A helix-borne phenylalanine stood out at this site, with a hydrophobic patch on the neighboring strands and acidic side chains around the edges. The target was a peptidase C39 domain-containing protein from Cyanophyceae, possibly a single domain of it, and the binder was a nanobody. All structures and binding effects described here were computed, and nothing was measured.

Target sequence: MSFLGQNQAKLSSWQFIEMWVDPTSDLPYVLMLVGDVDGSYKIYDPTEGYKIVYSEQDYEKVKDFLLEDEYVQIGNRYQEDERNPLVA

Starting nanobody: QVQLVESGGGLVQVGGSLRLSCVVSGSVKRLFFMGWYRQAPGKRREMVADISYQGNAEYAGSVKGRFTISRDNAKKTSYLQMNNVKPEDTGVYYCRLASPGIYWGQGTQVTVSS

Backbone model:
């Protein structure tokens, strides 16, 4: 069932991951958008030690940040529950 | 292309203050991270301060409370305010930009004298 009654923020910080790429440069630049269980959305830069580039409470604002710089999503959103394929 | 122009380096007395500036010019969209690194003779280049697009700053432990990084996104500029400088702050200070790709300035000398 749900994690109601637990301090879930301590156990798991993310709910889903999306990978975004800027394909307009000669060497594509990749960013990671993470939806956290607390309802925040953060863009991480893997090449900079996963530092946070941009964070908002509204997914559409975070997505617009990426779209304004011509990023495109690669593949599908990866949900936290997919980490354990035995429960699929 | 992207160019980083540093200014503000020079000689400063122990306990004094100095402000470094780095102006970014050229074709860039967002300036994800702007930062300052330094290198003393015979040592590795080390991070001094870094600031995200939204203004979240990180500092090396040796400069916390003495140095402040800031940025002006409209001017594409970062600043390093160095207060209460110590002899160990002597070195070449490099501006760093991480925005699709990594760019370095050519460095500016900071010398702390007693």
């Amino acid at each position: 069932m749900s994690f109601l009654g637990q301090n879930q923020a301590k156990l798991s910080s993310w709910q889903f991951i999306e990978m975004w790429v800027d394909p307009t440069s000669d060497l594509p630049y990749v960013l990671m958008l993470v939806g956290d269980v607390d309802g925040s959305y953060k863009i991480y830069d893997p090449t900079e030690g996963y530092k946070i580039v941009y964070s908002e409470q509204d997914y559409e604002k975070v997505k617009d940040f990426l779209l304004e710089d011509e990023y495109v999503q690669i593949g599908n959103r990866y949900q936290e529950d997919e980490r354990n394929p035995l429960v699929a | 292309q992207v160019q980083l122009v540093e200014s503000g380096g020079g000689l400063v007395q122990v306990g004094g203050s100095l402000r470094l500036s780095c102006v970014v010019s050229g074709s860039v969209k967002r300036l994800f991270f702007m930062g300052w690194y330094r290198q003393a003779p015979g040592k590795r280049r080390e991070m001094v301060a870094d600031i995200s697009y939204q203004g979240n700053a990180e500092y090396a432990g040796s400069v916390k409370g003495r140095f402040t990084i800031s940025r002006d996104n409209a001017k594409k500029t970062s600043y390093l305010q160095m207060n209460n400088v110590k002899p160990e702050d002597t070195g070449v200070y490099y501006c760093r930009l991480a925005s699709p790709g990594i760019y370095w300035g050519q460095g500016t000398q900071v010398t702390v004298s007693s």

Residues are numbered sequentially along each chain, without an antibody numbering scheme. Every substitution was in the nanobody, and each mutant was built on and compared with the running best, initially the starting design.

Tyr53 to Phe, in CDR2, left predicted binding essentially unchanged. Both rings lay against the target's Tyr54 and Phe65, which suggested that the hydroxyl contributed little. Tyr53 was retained.

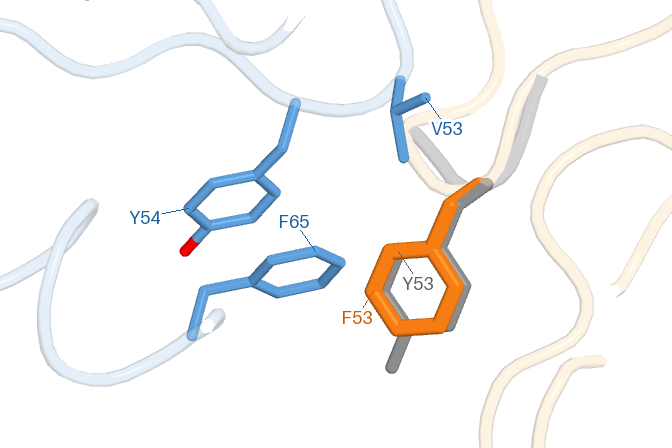
Tyr53 to Phe beside target Val53, Tyr54 and Phe65, with the old side chain gray, the new one orange and target residues blue. These views use one predicted model apiece and draw its polar contacts as dashes; a bond that most other predictions lack is treated as absent in the text.

Arg96 to Tyr, in CDR3, also made no appreciable difference to predicted binding. Arginine had formed a salt bridge with the target's Glu48, which tyrosine only grazed. Other contacts shifted, including a new hydrogen bond from the binder's Arg30 to the backbone of target Phe65. Either such gains compensated or the salt bridge was worth little. Arg96 stayed.

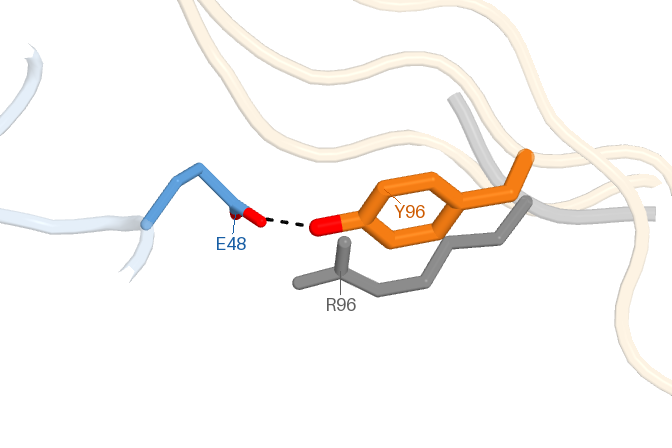
Arg96 to Tyr near target Glu48.

Phe33 to Tyr in CDR1, together with Ala98 to Ile in CDR3, was predicted to weaken binding. Phe33 had rested among the target's Asp45, Glu48, Lys51, Ile52 and Val53, and Ala98 against Glu48. The mutant could not be placed reliably on the target. Both substitutions added bulk near Glu48, so crowding was plausible, but neither could be singled out.

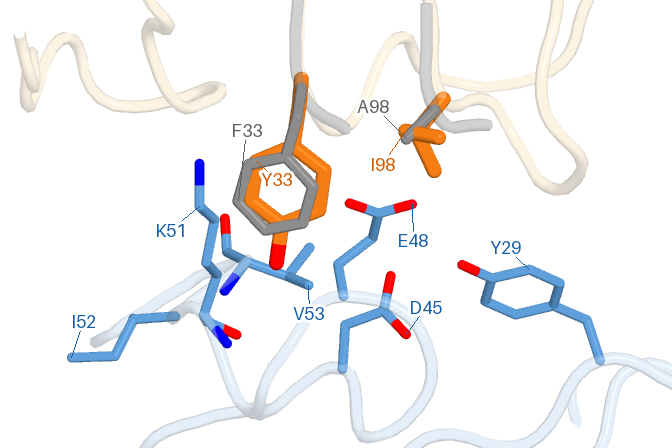
Phe33 to Tyr and Ala98 to Ile with target Tyr29, Asp45, Glu48, Lys51, Ile52 and Val53.

With Phe32 to His and Phe33 to Tyr, predicted binding was again reduced. The binder's Phe32 had covered a hydrophobic patch formed by target Tyr29, Leu31, Val53, Phe65 and Tyr71. Polar histidine might suit that surface poorly, but the modelled complex was too uncertain to show new contacts, and Tyr33 could equally have been responsible.

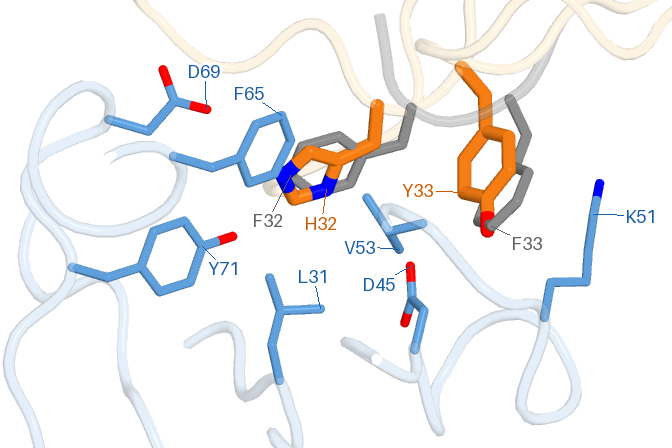
Phe32 to His and Phe33 to Tyr among target Leu31, Asp45, Lys51, Val53, Phe65 and Tyr71.

Gln54 to Val, in CDR2, was predicted to weaken binding. Glutamine had leaned on the target's Tyr54 and hydrogen-bonded to the backbone of target Ser55. No dependable binding arrangement emerged for the mutant. Valine's short, nonpolar side chain cannot make that bond, which may have been the cost.

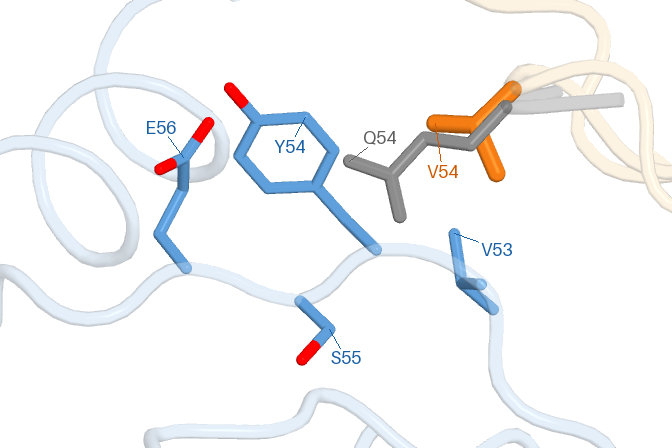
Gln54 to Val beside target Val53, Tyr54, Ser55 and Glu56.

Arg30 to Tyr, in CDR1, reduced predicted binding. Arginine had lain along the target's helix, touching Phe65 and forming salt bridges with Glu68 and Asp69. The mutant's position on the target was uncertain, but removing a positive charge from this acidic spot was a likely explanation.

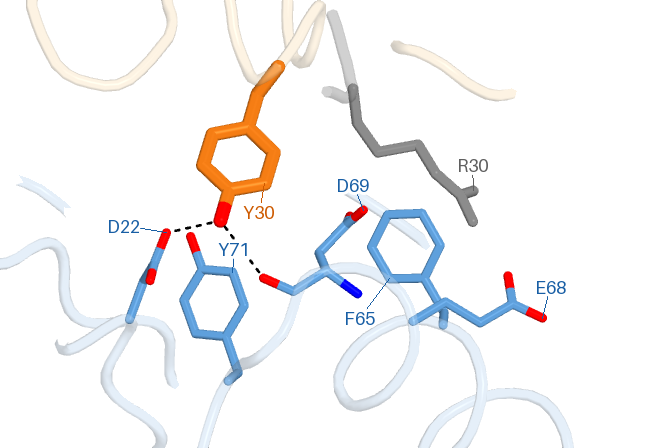
Arg30 to Tyr with target Asp22, Phe65, Glu68, Asp69 and Tyr71.

Predicted binding fell when Tyr53 to Trp was paired with Arg96 to His. This enlarged the ring that had met target Tyr54 and Phe65, and replaced the salt-bridge partner of Glu48 with a shorter, mostly neutral residue. No trustworthy complex was obtained. The earlier tolerance of tyrosine at 96 cast some suspicion on tryptophan, though neither substitution was tested alone.

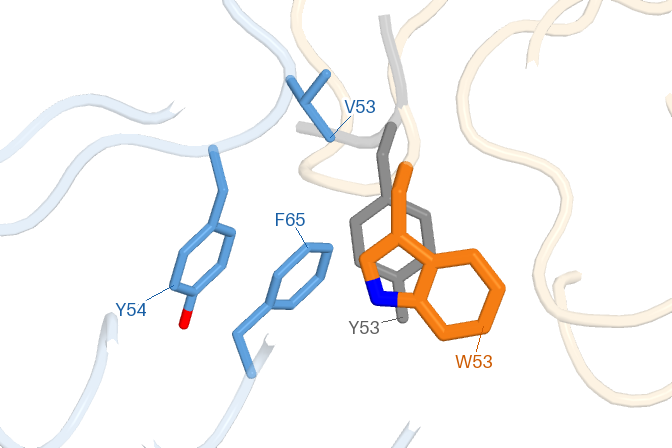
Tyr53 to Trp beside target Val53, Tyr54 and Phe65.

Pro100 to Ser, in CDR3, was predicted to strengthen binding. Proline had simply rested on the target's Tyr29. Serine preserved that contact and added hydrogen bonds to target Asp22 and Tyr71, apparently supplying polar partners that proline could not. This mutant became the running best.

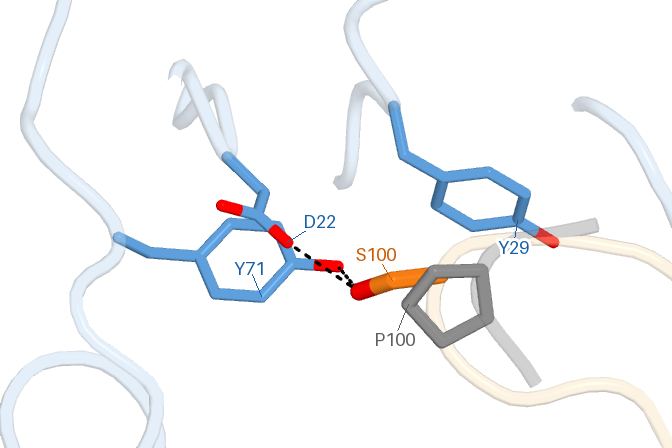
Pro100 to Ser with target Asp22, Tyr29 and Tyr71.

Gln54 to Gly with Ser100 to Pro reduced predicted binding. Glycine gave up the contacts with target Tyr54 and Ser55, making a backbone-to-backbone hydrogen bond with target Val53 instead. Proline still touched Tyr29 but lost the bonds to Asp22 and Tyr71. Undoing the previous gain probably explained at least part of the decline, leaving glycine's share unknown.

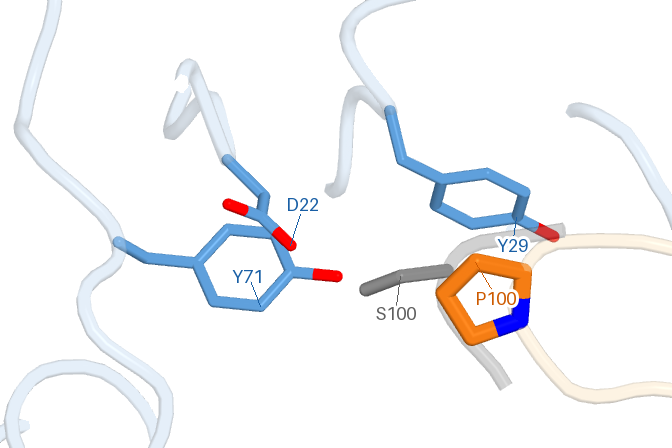
Ser100 to Pro with target Asp22, Tyr29 and Tyr71.

Ser100 to Thr was predicted to weaken binding. Threonine retained the hydrogen bond to the target's Asp22 but lost both the bond to Tyr71 and the contact with Tyr29. Its extra methyl group may have prevented it from settling as serine did, so Ser100 remained.

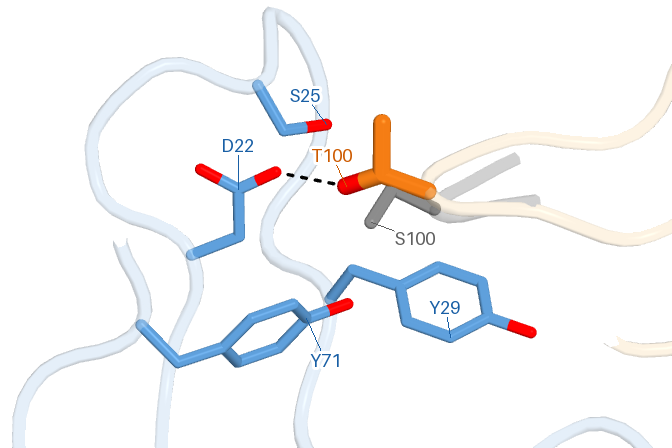
Ser100 to Thr with target Asp22, Ser25, Tyr29 and Tyr71.

Predicted binding improved with Ala98 to Val. Like alanine, valine sat against the target's Glu48, while the binder's Phe32 lost touch with target Tyr29. The contacts did not explain the gain, although a somewhat larger side chain may have filled the space better. Val98 joined Ser100 in the running best.

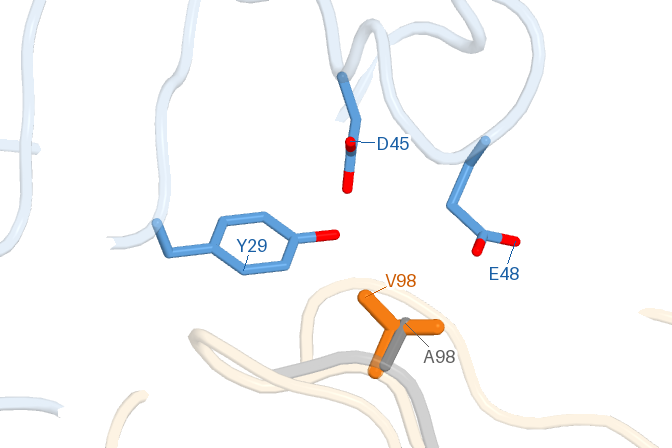
Ala98 to Val near target Tyr29, Asp45 and Glu48.

Val98 to Leu sharply reduced predicted binding. Leucine reached the target's Tyr29 as well as Glu48, but CDR1 loosened: Arg30 lost its hydrogen bond to the backbone of target Phe65 and its packing against Asp69, and Phe33 lost contact with target Asp45. The longer side chain seemed to exceed the available room and disturb the adjacent loop. Val98 was kept.

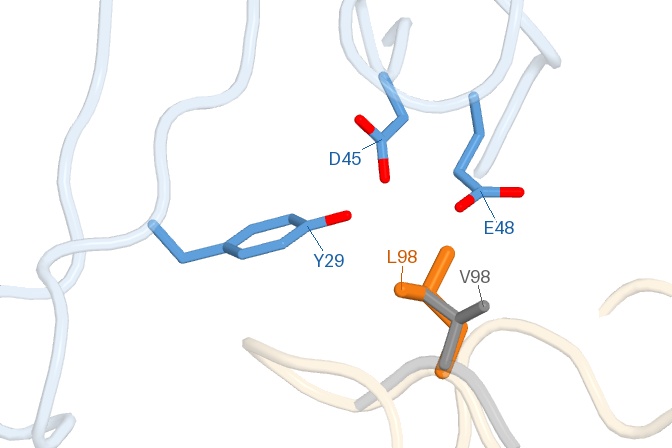
Val98 to Leu near target Tyr29, Asp45 and Glu48.

Leu31 to Gly and Phe32 to Leu, made together in the binder's CDR1, were predicted to strengthen binding. Neither residue at binder position 31 made a lasting contact. Leu32 stayed on the target's Leu31, Val53 and Phe65, exchanging Tyr71 for Tyr29, and the binder's Gln54 picked up packing against target Ser55. Leucine may have fitted the hydrophobic patch better, or glycine may have relaxed the loop. Their effects could not be separated, and both entered the running best.

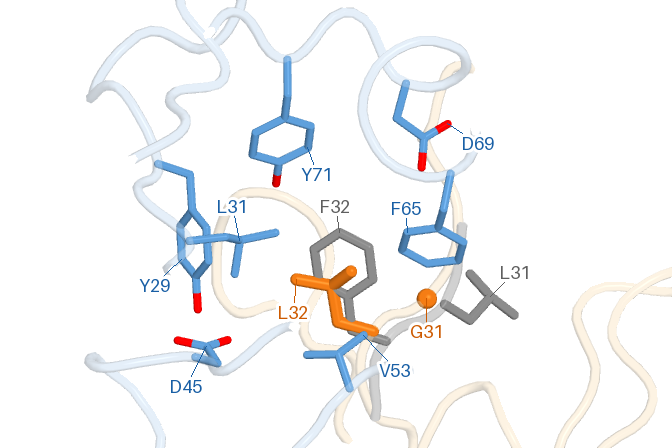
Leu31 to Gly and Phe32 to Leu with target Tyr29, Leu31, Val53, Phe65 and Tyr71.

Phe33 to Tyr combined with Gln54 to Gly lowered predicted binding. Tyr33 hydrogen-bonded to the target's Asp45 but no longer touched Ile52. Gly54 again traded target Tyr54 and Ser55 for a backbone bond with Val53. Despite some new contacts nearby, the binder's Lys29 lost its packing on target Asp22, and Arg30 its packing on Phe65 and Asp69. Either substitution could have caused this rearrangement.

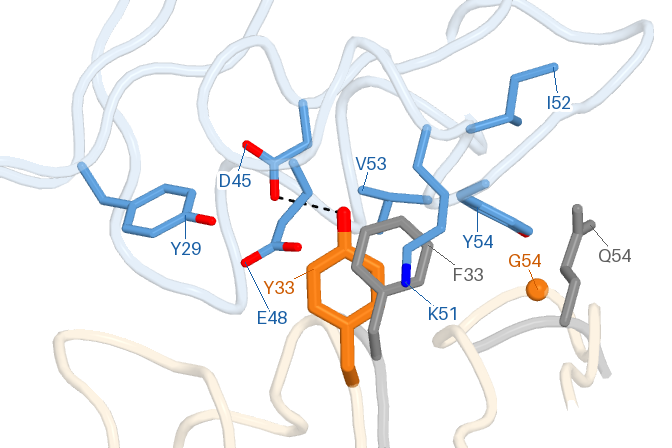
Phe33 to Tyr and Gln54 to Gly with target Asp45, Glu48, Lys51, Ile52, Val53 and Tyr54.

Ile102 to Val, in CDR3, left predicted binding about where it was. Both side chains merely brushed the target's Glu48, so trimming one carbon presumably mattered little. Ile102 was retained.

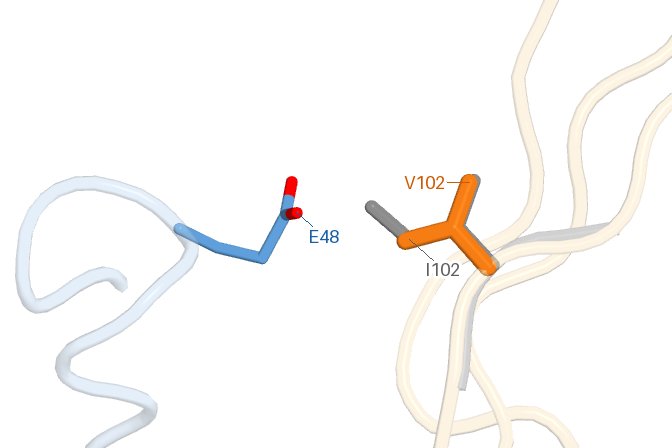
Ile102 to Val near target Glu48.

Phe33 to Tyr on its own was predicted to weaken binding greatly. The hydroxyl again bonded to the target's Asp45 while contact with Ile52 disappeared. The binder's Val98 shifted from target Glu48 to Tyr29, and its Lys29 no longer packed against Asp22. Accommodating the hydroxyl apparently displaced a well-seated ring, at a cost the new bond could not repay. This also made Tyr33 a likely contributor to the earlier losses in mutants that carried it.

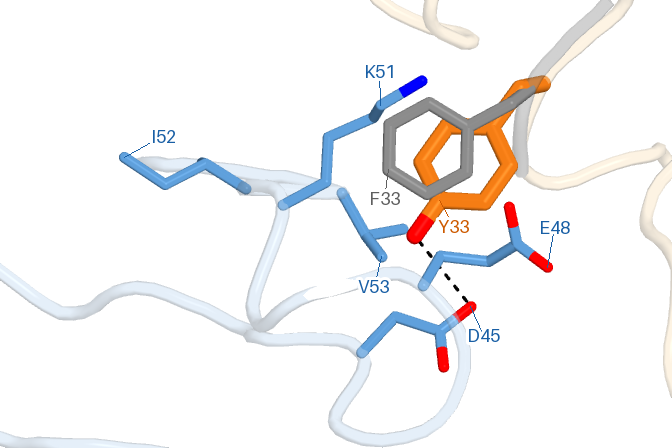
Phe33 to Tyr among target Asp45, Glu48, Lys51, Ile52 and Val53.

After Gly55 to Ser, in the binder's CDR2, predicted binding was effectively unchanged. Neither residue engaged the target consistently, as might be expected of a position outside the interface. Gly55 stayed.

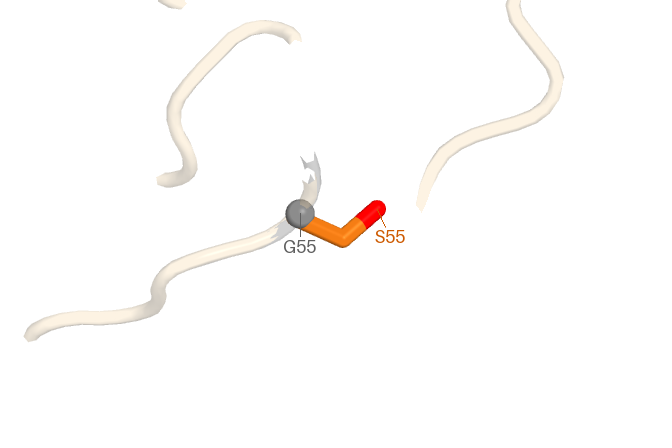
Gly55 to Ser, with no target residue close enough to be drawn.

The best design overall carried Leu31 to Gly, Phe32 to Leu, Ala98 to Val and Pro100 to Ser. Its predicted binding was much improved over the starting design, and its interface was modelled with confidence.

Final nanobody: QVQLVESGGGLVQVGGSLRLSCVVSGSVKRGLFMGWYRQAPGKRREMVADISYQGNAEYAGSVKGRFTISRDNAKKTSYLQMNNVKPEDTGVYYCRLVSSGIYWGQGTQVTVSS

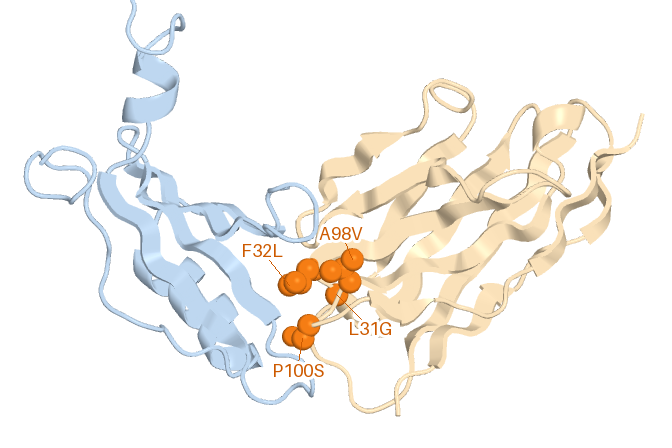
The final complex, with the target pale blue, the binder pale orange and the side chains that differ from the start as orange spheres.

Taken together, the predictions favored a closely fitted hydrophobic center with charged and polar contacts around it. CDR1 carried much of the interface. Binder position 33 called for phenylalanine against the target's stretch from Asp45 to Val53, and leucine at 32, accompanied by glycine at 31, suited the patch of target Tyr29, Leu31, Val53 and Phe65. Positive charge matched the acidic rim, with the binder's Arg30 meeting target Glu68 and Asp69, and its Lys29, which was never varied, meeting Asp22 and Glu70.

In CDR3, the predictions favored valine at 98 beside target Glu48, and serine at 100 as a small hydrogen-bonding partner for target Asp22 and Tyr71. In CDR2, either tyrosine or phenylalanine served at 53, glutamine at 54 reached the backbone of target Ser55, and the untested Asp50 paired with target Lys51. Binder positions 55, 96 and 102 tolerated the single substitutions tried. The predictions argued most strongly against tyrosine at 33 and leucine at 98, and also against tyrosine at 30, valine at 54, and threonine or proline at 100. A new contact was a poor bargain in these models when it came at the expense of the surrounding fit.